# Nanobody variants against a DUF2237 domain-containing protein

The target is a DUF2237 domain-containing protein.

Target sequence: MDKNVLGTALKACCYAPKTGFYRDGFCKTGPEDVGTHVVCAIMTEEFLVYTKSQGNDLSTPIKMYQFPGLKPGDKWCLCASRWKQAYRAGKAPDVLLEATHEKALEIIDFELLLEHKYSEDQP

Starting nanobody sequence: EVQLVESGGGLVQPGGSLTLSCAASGFTFSTSLMAWYRQAPGKKRELVAGISSKDTTDYMDSVKGRFTISRDNAKNSVYLQMNSLRAEDTAVYYCATFKGNFPGLDVFDVALWGQGTLVTVSS

Predicted complex (target, then binder):
């Protein structure tokens, strides 16, 4: 059973667009996921522009993968190192902790993820 | 052993043509996504072209109409035909492969790099 960074059952990140390394809507990972796509984040214009400038273009469609490109507001399972890179630059998007896989903690301190916690009630 | 070996680079005049080859070994080539990247001096490595296992292709805008990526599964090889070469195409060209289904062609997602082959476009 996959667990999130809170130690509970991993929740779905997004089905539309259908995200995740396995394209099942969950930020699950495995030995073949060299990018460790475990951080469920809500895209912002600021992040999309920044990460594109660093060589991670998530906004341009890629037809060979039927990838439509992400827009602000879309949820997506990000490479943990790319989220951390953006954090260090002050550009990291907010994250859904319940949908962020526990393996993210191998790369990102929990406190950093908590700082960027997104909740639907927005405390 | 898993390897990607590029060949076909060299010195060419503007307007000339080159064909790059990449021979793959040690993995299941026919189901792999393959790509060519390039890195000019002082610049970040950038995607040039990609080809899926089903021969769907994508190209960076600056090479569309001039470059053609293709694959030959019987020879475990991917090719880049480069026509109408310009000085700005001068770079080391790298063959790359990816494991699994990737949402984008991020360098952080590359499973294996070749050693590179130098293309110099100079009058």
């Amino acid at each position: 059973m996959d667990k999130n960074v809170l130690g509970t059952a991993l929740k779905a990140c997004c089905y539309a667009p259908k995200t995740g390394f396995y394209r099942d809507g969950f930020c699950k990972t495995g030995p073949e996921d060299v990018g460790t796509h475990v951080v469920c984040a809500i895209m912002t214009e600021e992040f999309l522009v920044y990460t594109k400038s660093q060589g991670n273009d998530l906004s341009t469609p890629i037809k060979m993968y039927q990838f439509p490109g992400l827009k602000p507001g879309d949820k997506w399972c990000l490479c943990a190192s790319r989220w951390k890179q953006a954090y260090r630059a002050g550009k990291a998007p907010d994250v859904l902790l319940e949908a962020t896989h526990e393996k993210a903690l191998e790369i990102i301190d929990f406190e950093l993820l908590l700082e960027h916690k997104y909740s639907e009630d927005q405390p | 052993e898993v390897q990607l070996v590029e060949s076909g680079g060299g010195l060419v005049q503007p307007g000339g043509s080159l064909t790059l080859s990449c021979a793959a070994s040690g993995f299941t080539f026919s189901t792999s996504l393959m790509a060519w990247y390039r890195q000019a001096p002082g610049k970040k490595r950038e995607l040039v072209a990609g080809i899926s296992s089903k021969d769907t292709t994508d190209y960076m805008d600056s090479v569309k109409g001039r470059f053609t990526i293709s694959r030959d599964n019987a020879k475990n090889s991917v090719y880049l035909q480069m026509n109408s070469l310009r000085a700005e195409d001068t770079a080391v060209y790298y063959c790359a492969t990816f494991k699994g289904n990737f949402p984008g062609l991020d360098v952080f997602d590359v499973a294996l790099w070749g050693q590179g082959t130098l293309v110099t476009v100079s009058s």

Every structure and every effect on binding described here is computed rather than measured.

## CDR3 and the target surface beneath it

What does F102L, in the nanobody's CDR3 loop, do to predicted binding?

It makes little difference. Binder Phe102 (numbering is sequential along each chain) rests against target Phe21 and forms a backbone hydrogen bond with target Arg23. Leucine keeps the first contact and loses the second, which suggests that an aliphatic group can stand in for the ring. The starting sequence remains the template, the best design so far, on which each new design is built.

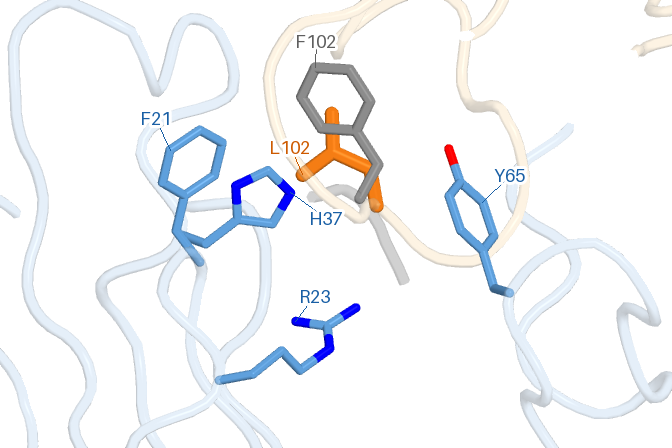
F102L near target Phe21 and Arg23, with the old side chain in gray, the new one in orange and target residues in blue. In every panel, a dashed line is a polar contact in that particular model; a bond that most other predictions lack is treated as absent in the text.

How does the loop respond to G100F?

This design is predicted to bind worse than the template. Binder Gly100 only grazes target Phe21, Glu32 and Tyr65, and with phenylalanine there the nanobody cannot be placed reliably. The site may lack room for a ring, or the loop may need glycine's backbone freedom.

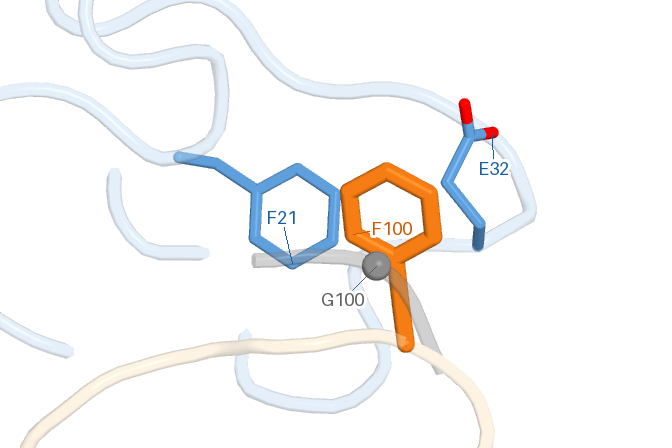
G100F beside target Phe21 and Glu32.

What happens with F108D?

The calculation disfavors it. Binder Phe108 lies against target Cys79, Ser81 and Arg82, whereas the aspartate design yields no dependable complex. An acid might seem a natural partner for the arginine, but losing nonpolar surface and stripping water from a charge probably cost more than such a pairing returns.

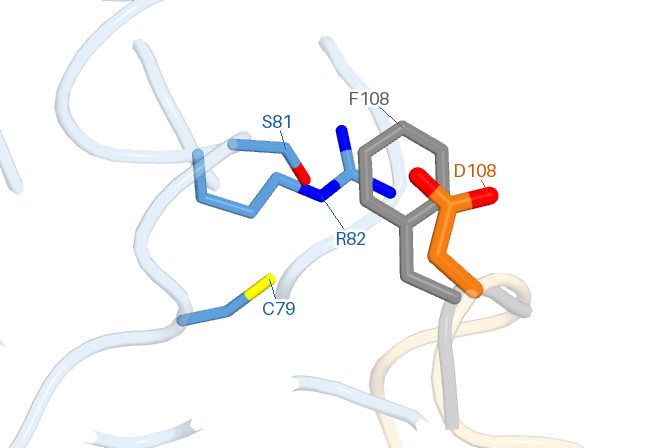
F108D with target Cys79, Ser81 and Arg82.

Does K99H change the prediction?

Expected affinity stays about level, so the template is kept. Binder His99 leans on target Glu32 just as Lys99 does, and binder Pro103 picks up a contact with target Tyr65. Since histidine is mostly neutral, a full positive charge seems dispensable here.

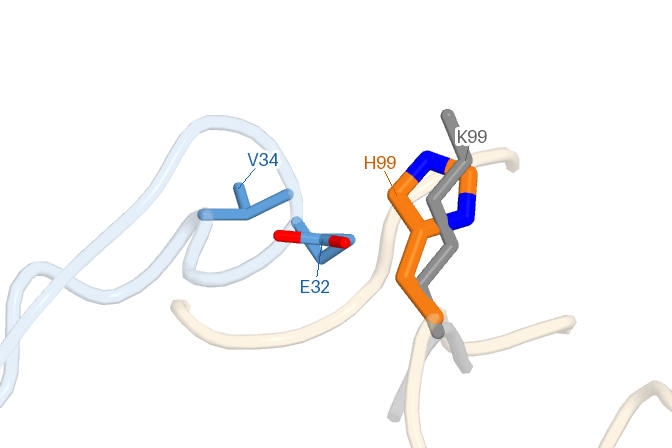
K99H next to target Glu32 and Val34.

How does V110M fare?

The mutation is expected to reduce affinity. Binder Val110 merely brushes target Val34, yet the methionine design has no trustworthy binding mode. So slight a contact does not explain the result, though the branched valine may help shape CDR3.

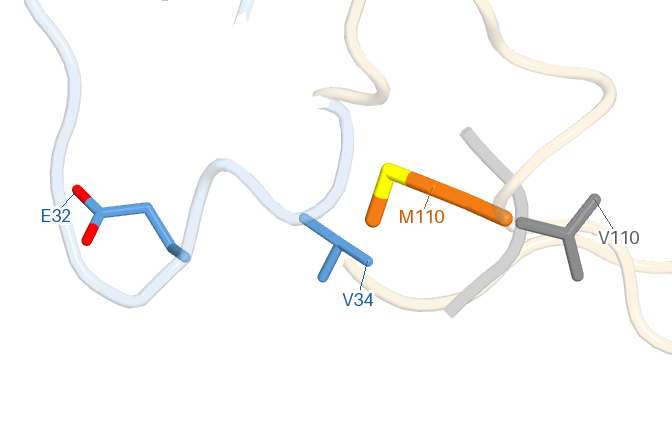
V110M near target Glu32 and Val34.

What follows from F102I+D109I?

The pair is expected to hurt. In the template, binder Phe102 meets target Phe21 and Arg23, and binder Asp109 hydrogen-bonds to target His37. With both replaced, the nanobody's position becomes uncertain. An isoleucine side chain cannot bond to the histidine, which is a plausible cause, but neither mutation is tested alone.

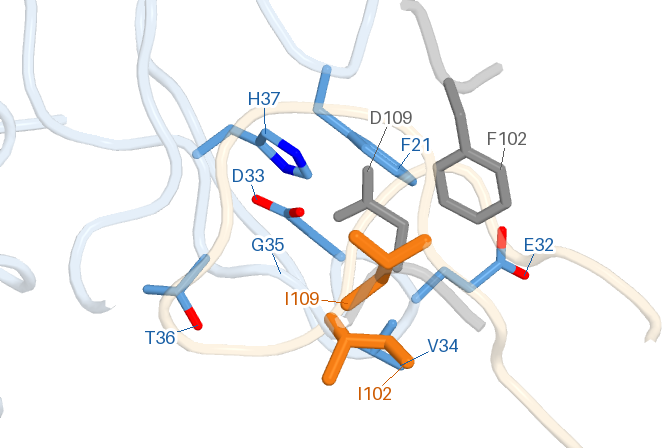
F102I+D109I laid onto the earlier design's pose, with target residues including Phe21, Asp33 and His37.

What is the effect of P103E?

The calculation rates it about equal to the template, and it is not carried forward. Binder Pro103 sits against target Arg23 and Trp76. Glutamate forms a salt bridge with that arginine, touches target Phe67 and Trp76, and hydrogen-bonds to the tryptophan. These attractions may only just repay the cost of burying a charge and giving up proline's rigidity.

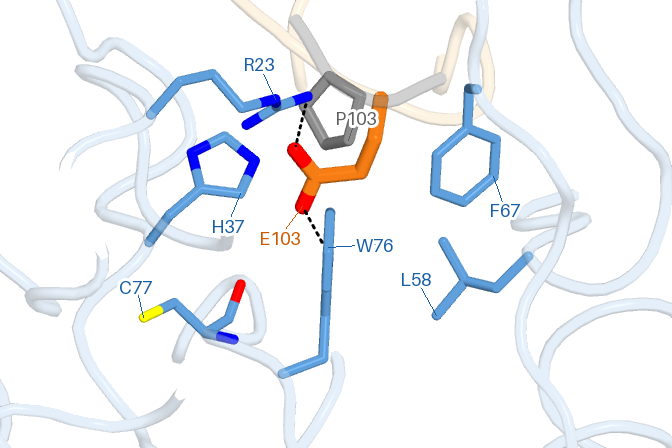
P103E among target residues including Arg23, Phe67 and Trp76.

Where does F102W+V107D stand against the template?

Predicted binding is worse, and no convincing complex emerges. The design enlarges binder Phe102, which adjoins target Phe21, and puts a charge in place of binder Val107, which skims target Gly55 and Arg82. Crowding by tryptophan, an awkwardly placed acid or both could be responsible.

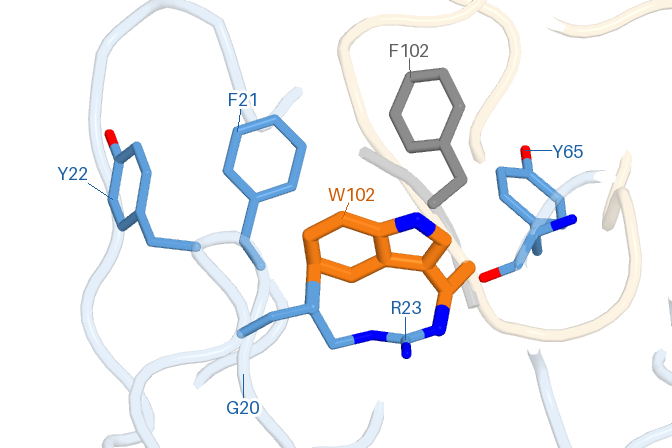
F102W with target residues including Gly20, Phe21 and Arg23.

## The aspartates of CDR2 and CDR3

What comes of D58S+V110L?

This combination is disfavored by the calculation. Binder Asp58, in CDR2, lies along target Ile62, Lys63 and Met64 and hydrogen-bonds to the backbone of the latter two, while binder Val110 lightly touches target Val34. The mutant's placement is unreliable. Serine may be too short to keep those bonds, but V110M is disfavored by itself, so leucine at that position could also be at fault.

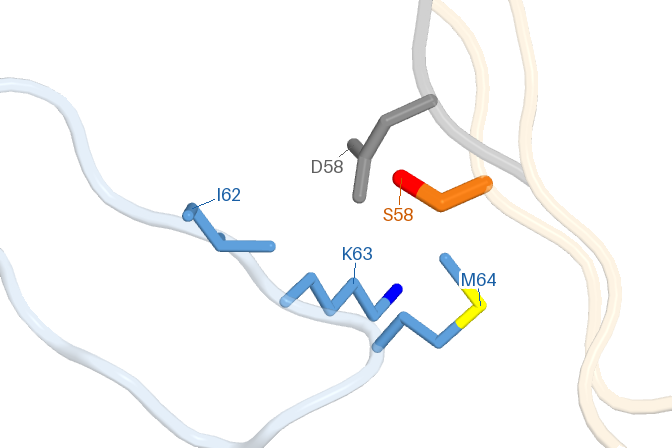
D58S alongside target Ile62, Lys63 and Met64.

How does the calculation treat D106Y, in CDR3?

Affinity is expected to fall. Binder Asp106 contacts target Asn56 and forms a salt bridge with target Arg82, and the tyrosine design has no well-defined fit. Tyrosine removes the charge and adds bulk, and either change could matter.

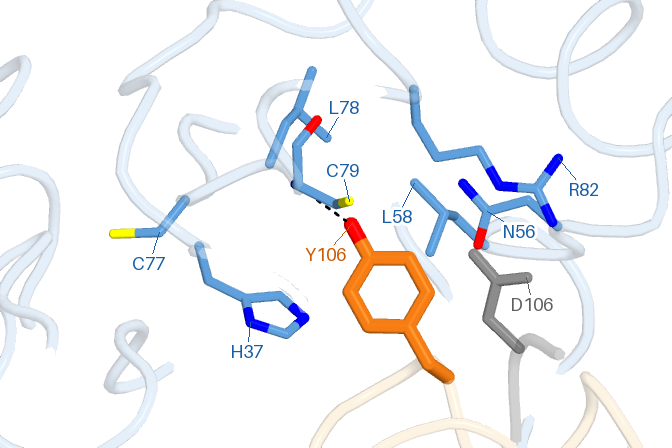
D106Y surrounded by target residues including His37, Asn56 and Arg82.

## CDR3 near target Tyr65 and Asn56

What does F98K do?

It is expected to enhance affinity, and this design becomes the template. Binder Phe98 has no consistent contact with the target, whereas the long, flexible lysine reaches target Tyr65 with a hydrogen bond. Binder Asn101 also gains a backbone hydrogen bond to target Arg23, and binder Phe102 adds contacts with target Gly20 and His37. The benefit may therefore come partly from a better seating of the loop.

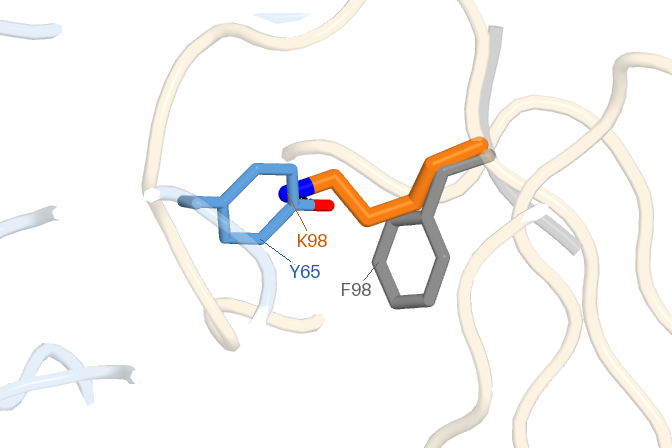
F98K and target Tyr65.

With Lys98 in place, how does G104S compare?

The design is predicted to bind far better and takes over as the template. The local change is small: binder Gly104 grazes target Ile62 and Tyr65, and serine adds only a light touch on target Asn56. Farther off, binder Lys99 gains a salt bridge with target Glu32, and Lys44 in the binder's framework hydrogen-bonds to target Gln54. Serine's own contacts hardly explain so large an effect, so it may work by steadying a useful loop shape.

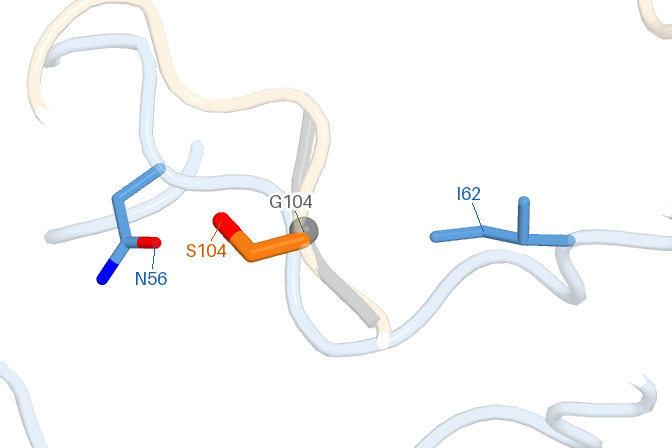
G104S near target Asn56 and Ile62.

What happens when this template receives D106S?

A large loss of affinity is predicted. Binder Ser106 keeps no lasting hold on the target, giving up aspartate's contact with Asn56 and its salt bridge with Arg82. Binder Lys99 also parts from target Glu32, and binder Phe108 from target Ser81. Because small serine and large tyrosine are both disfavored, the missing negative charge is the likeliest common cause.

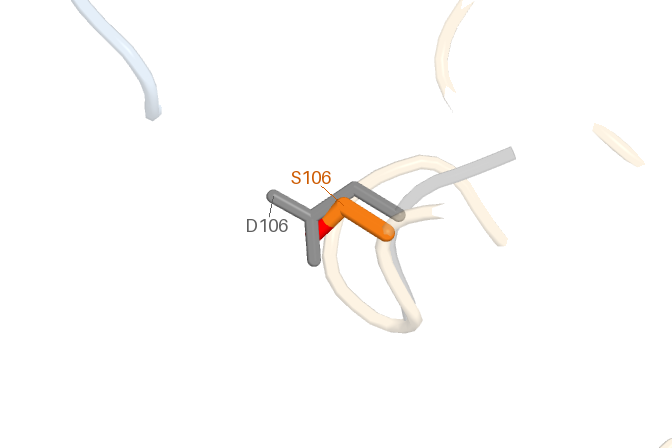
D106S, with the old binder laid onto the new pose and no target residue close enough to be drawn.

## CDR2 at target Met64 and CDR3 at target Arg82

How does T57L, in CDR2, affect the design?

It is expected to hurt, so threonine stays. Binder Thr57 makes a backbone hydrogen bond to target Lys63, while leucine only skims target Lys63 and Met64. Binder Lys44, Lys98 and Lys99 also lose their polar links to target Gln54, Tyr65 and Glu32, respectively. Leucine has the same backbone groups as threonine, so the lost bond suggests a shift in how the loop sits.

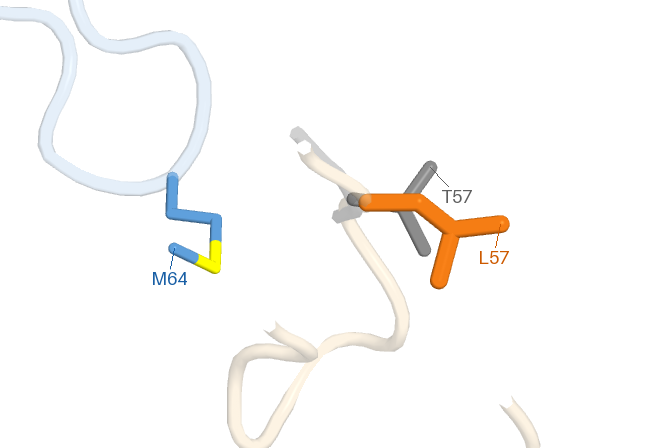
T57L beside target Met64.

What is the result of S52N+F108L?

The calculation favors the pair, and both mutations enter the template. In CDR2, binder Asn52 keeps serine's contact with target Met64 and adds a hydrogen bond to its backbone, plausibly because the amide reaches farther. In CDR3, binder Leu108 touches target Arg82 but lacks phenylalanine's contacts with Cys79 and Ser81. The hydrogen bonds from binder Lys44 to target Gln54 and from binder Lys98 to target Tyr65 disappear. The new bond may outweigh these losses, but neither mutation can be credited separately.

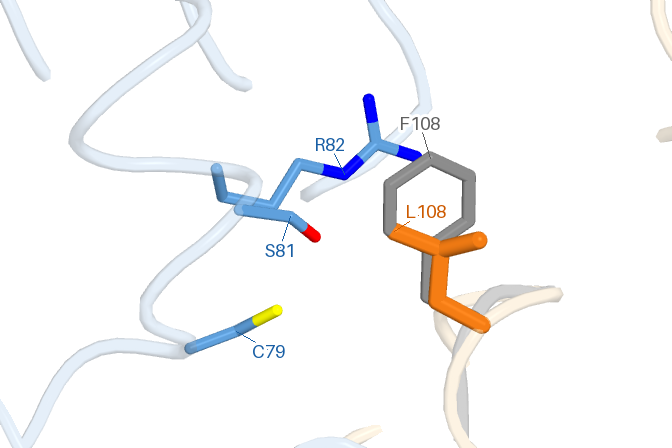
F108L with target Cys79, Ser81 and Arg82.

## The interface as a whole

The best design of the series carries S52N+F98K+G104S+F108L. Its interface is modelled with confidence, and it is predicted to bind far better than the starting nanobody.

Final sequence: EVQLVESGGGLVQPGGSLTLSCAASGFTFSTSLMAWYRQAPGKKRELVAGINSKDTTDYMDSVKGRFTISRDNAKNSVYLQMNSLRAEDTAVYYCATKKGNFPSLDVLDVALWGQGTLVTVSS

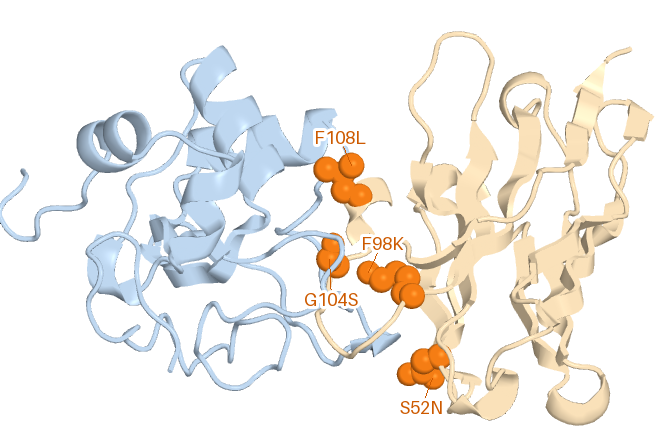
The whole final complex, with the target in pale blue, the binder in pale orange and the side chains that differ from the start as orange spheres.

In CDR2, the predictions favor compact polar residues that hydrogen-bond to the target's helical Lys63 and Met64, as binder Asn52, Thr57 and Asp58 do. Binder Leu33, Thr56 and Leu105 complete the packing around that methionine.

In CDR3, the clearest predicted preference is for aspartate at binder position 106, opposite target Arg82. Nearby position 108 suits a nonpolar side chain, and position 102 accepts phenylalanine or leucine against target Phe21. Binder Asp109 keeps its bond to target His37 despite the like charge of target Asp33 close by. Lysine at binder position 98 and serine at 104 are favored although neither is a main contact in the final complex, perhaps because they help set the loop's shape.

The predictions argue against removing the charge at binder position 106, placing an acid at 108, adding bulk at 100 or 110, and putting leucine at 57. Extra polar contacts alone, as with glutamate at 103, need not raise expected affinity.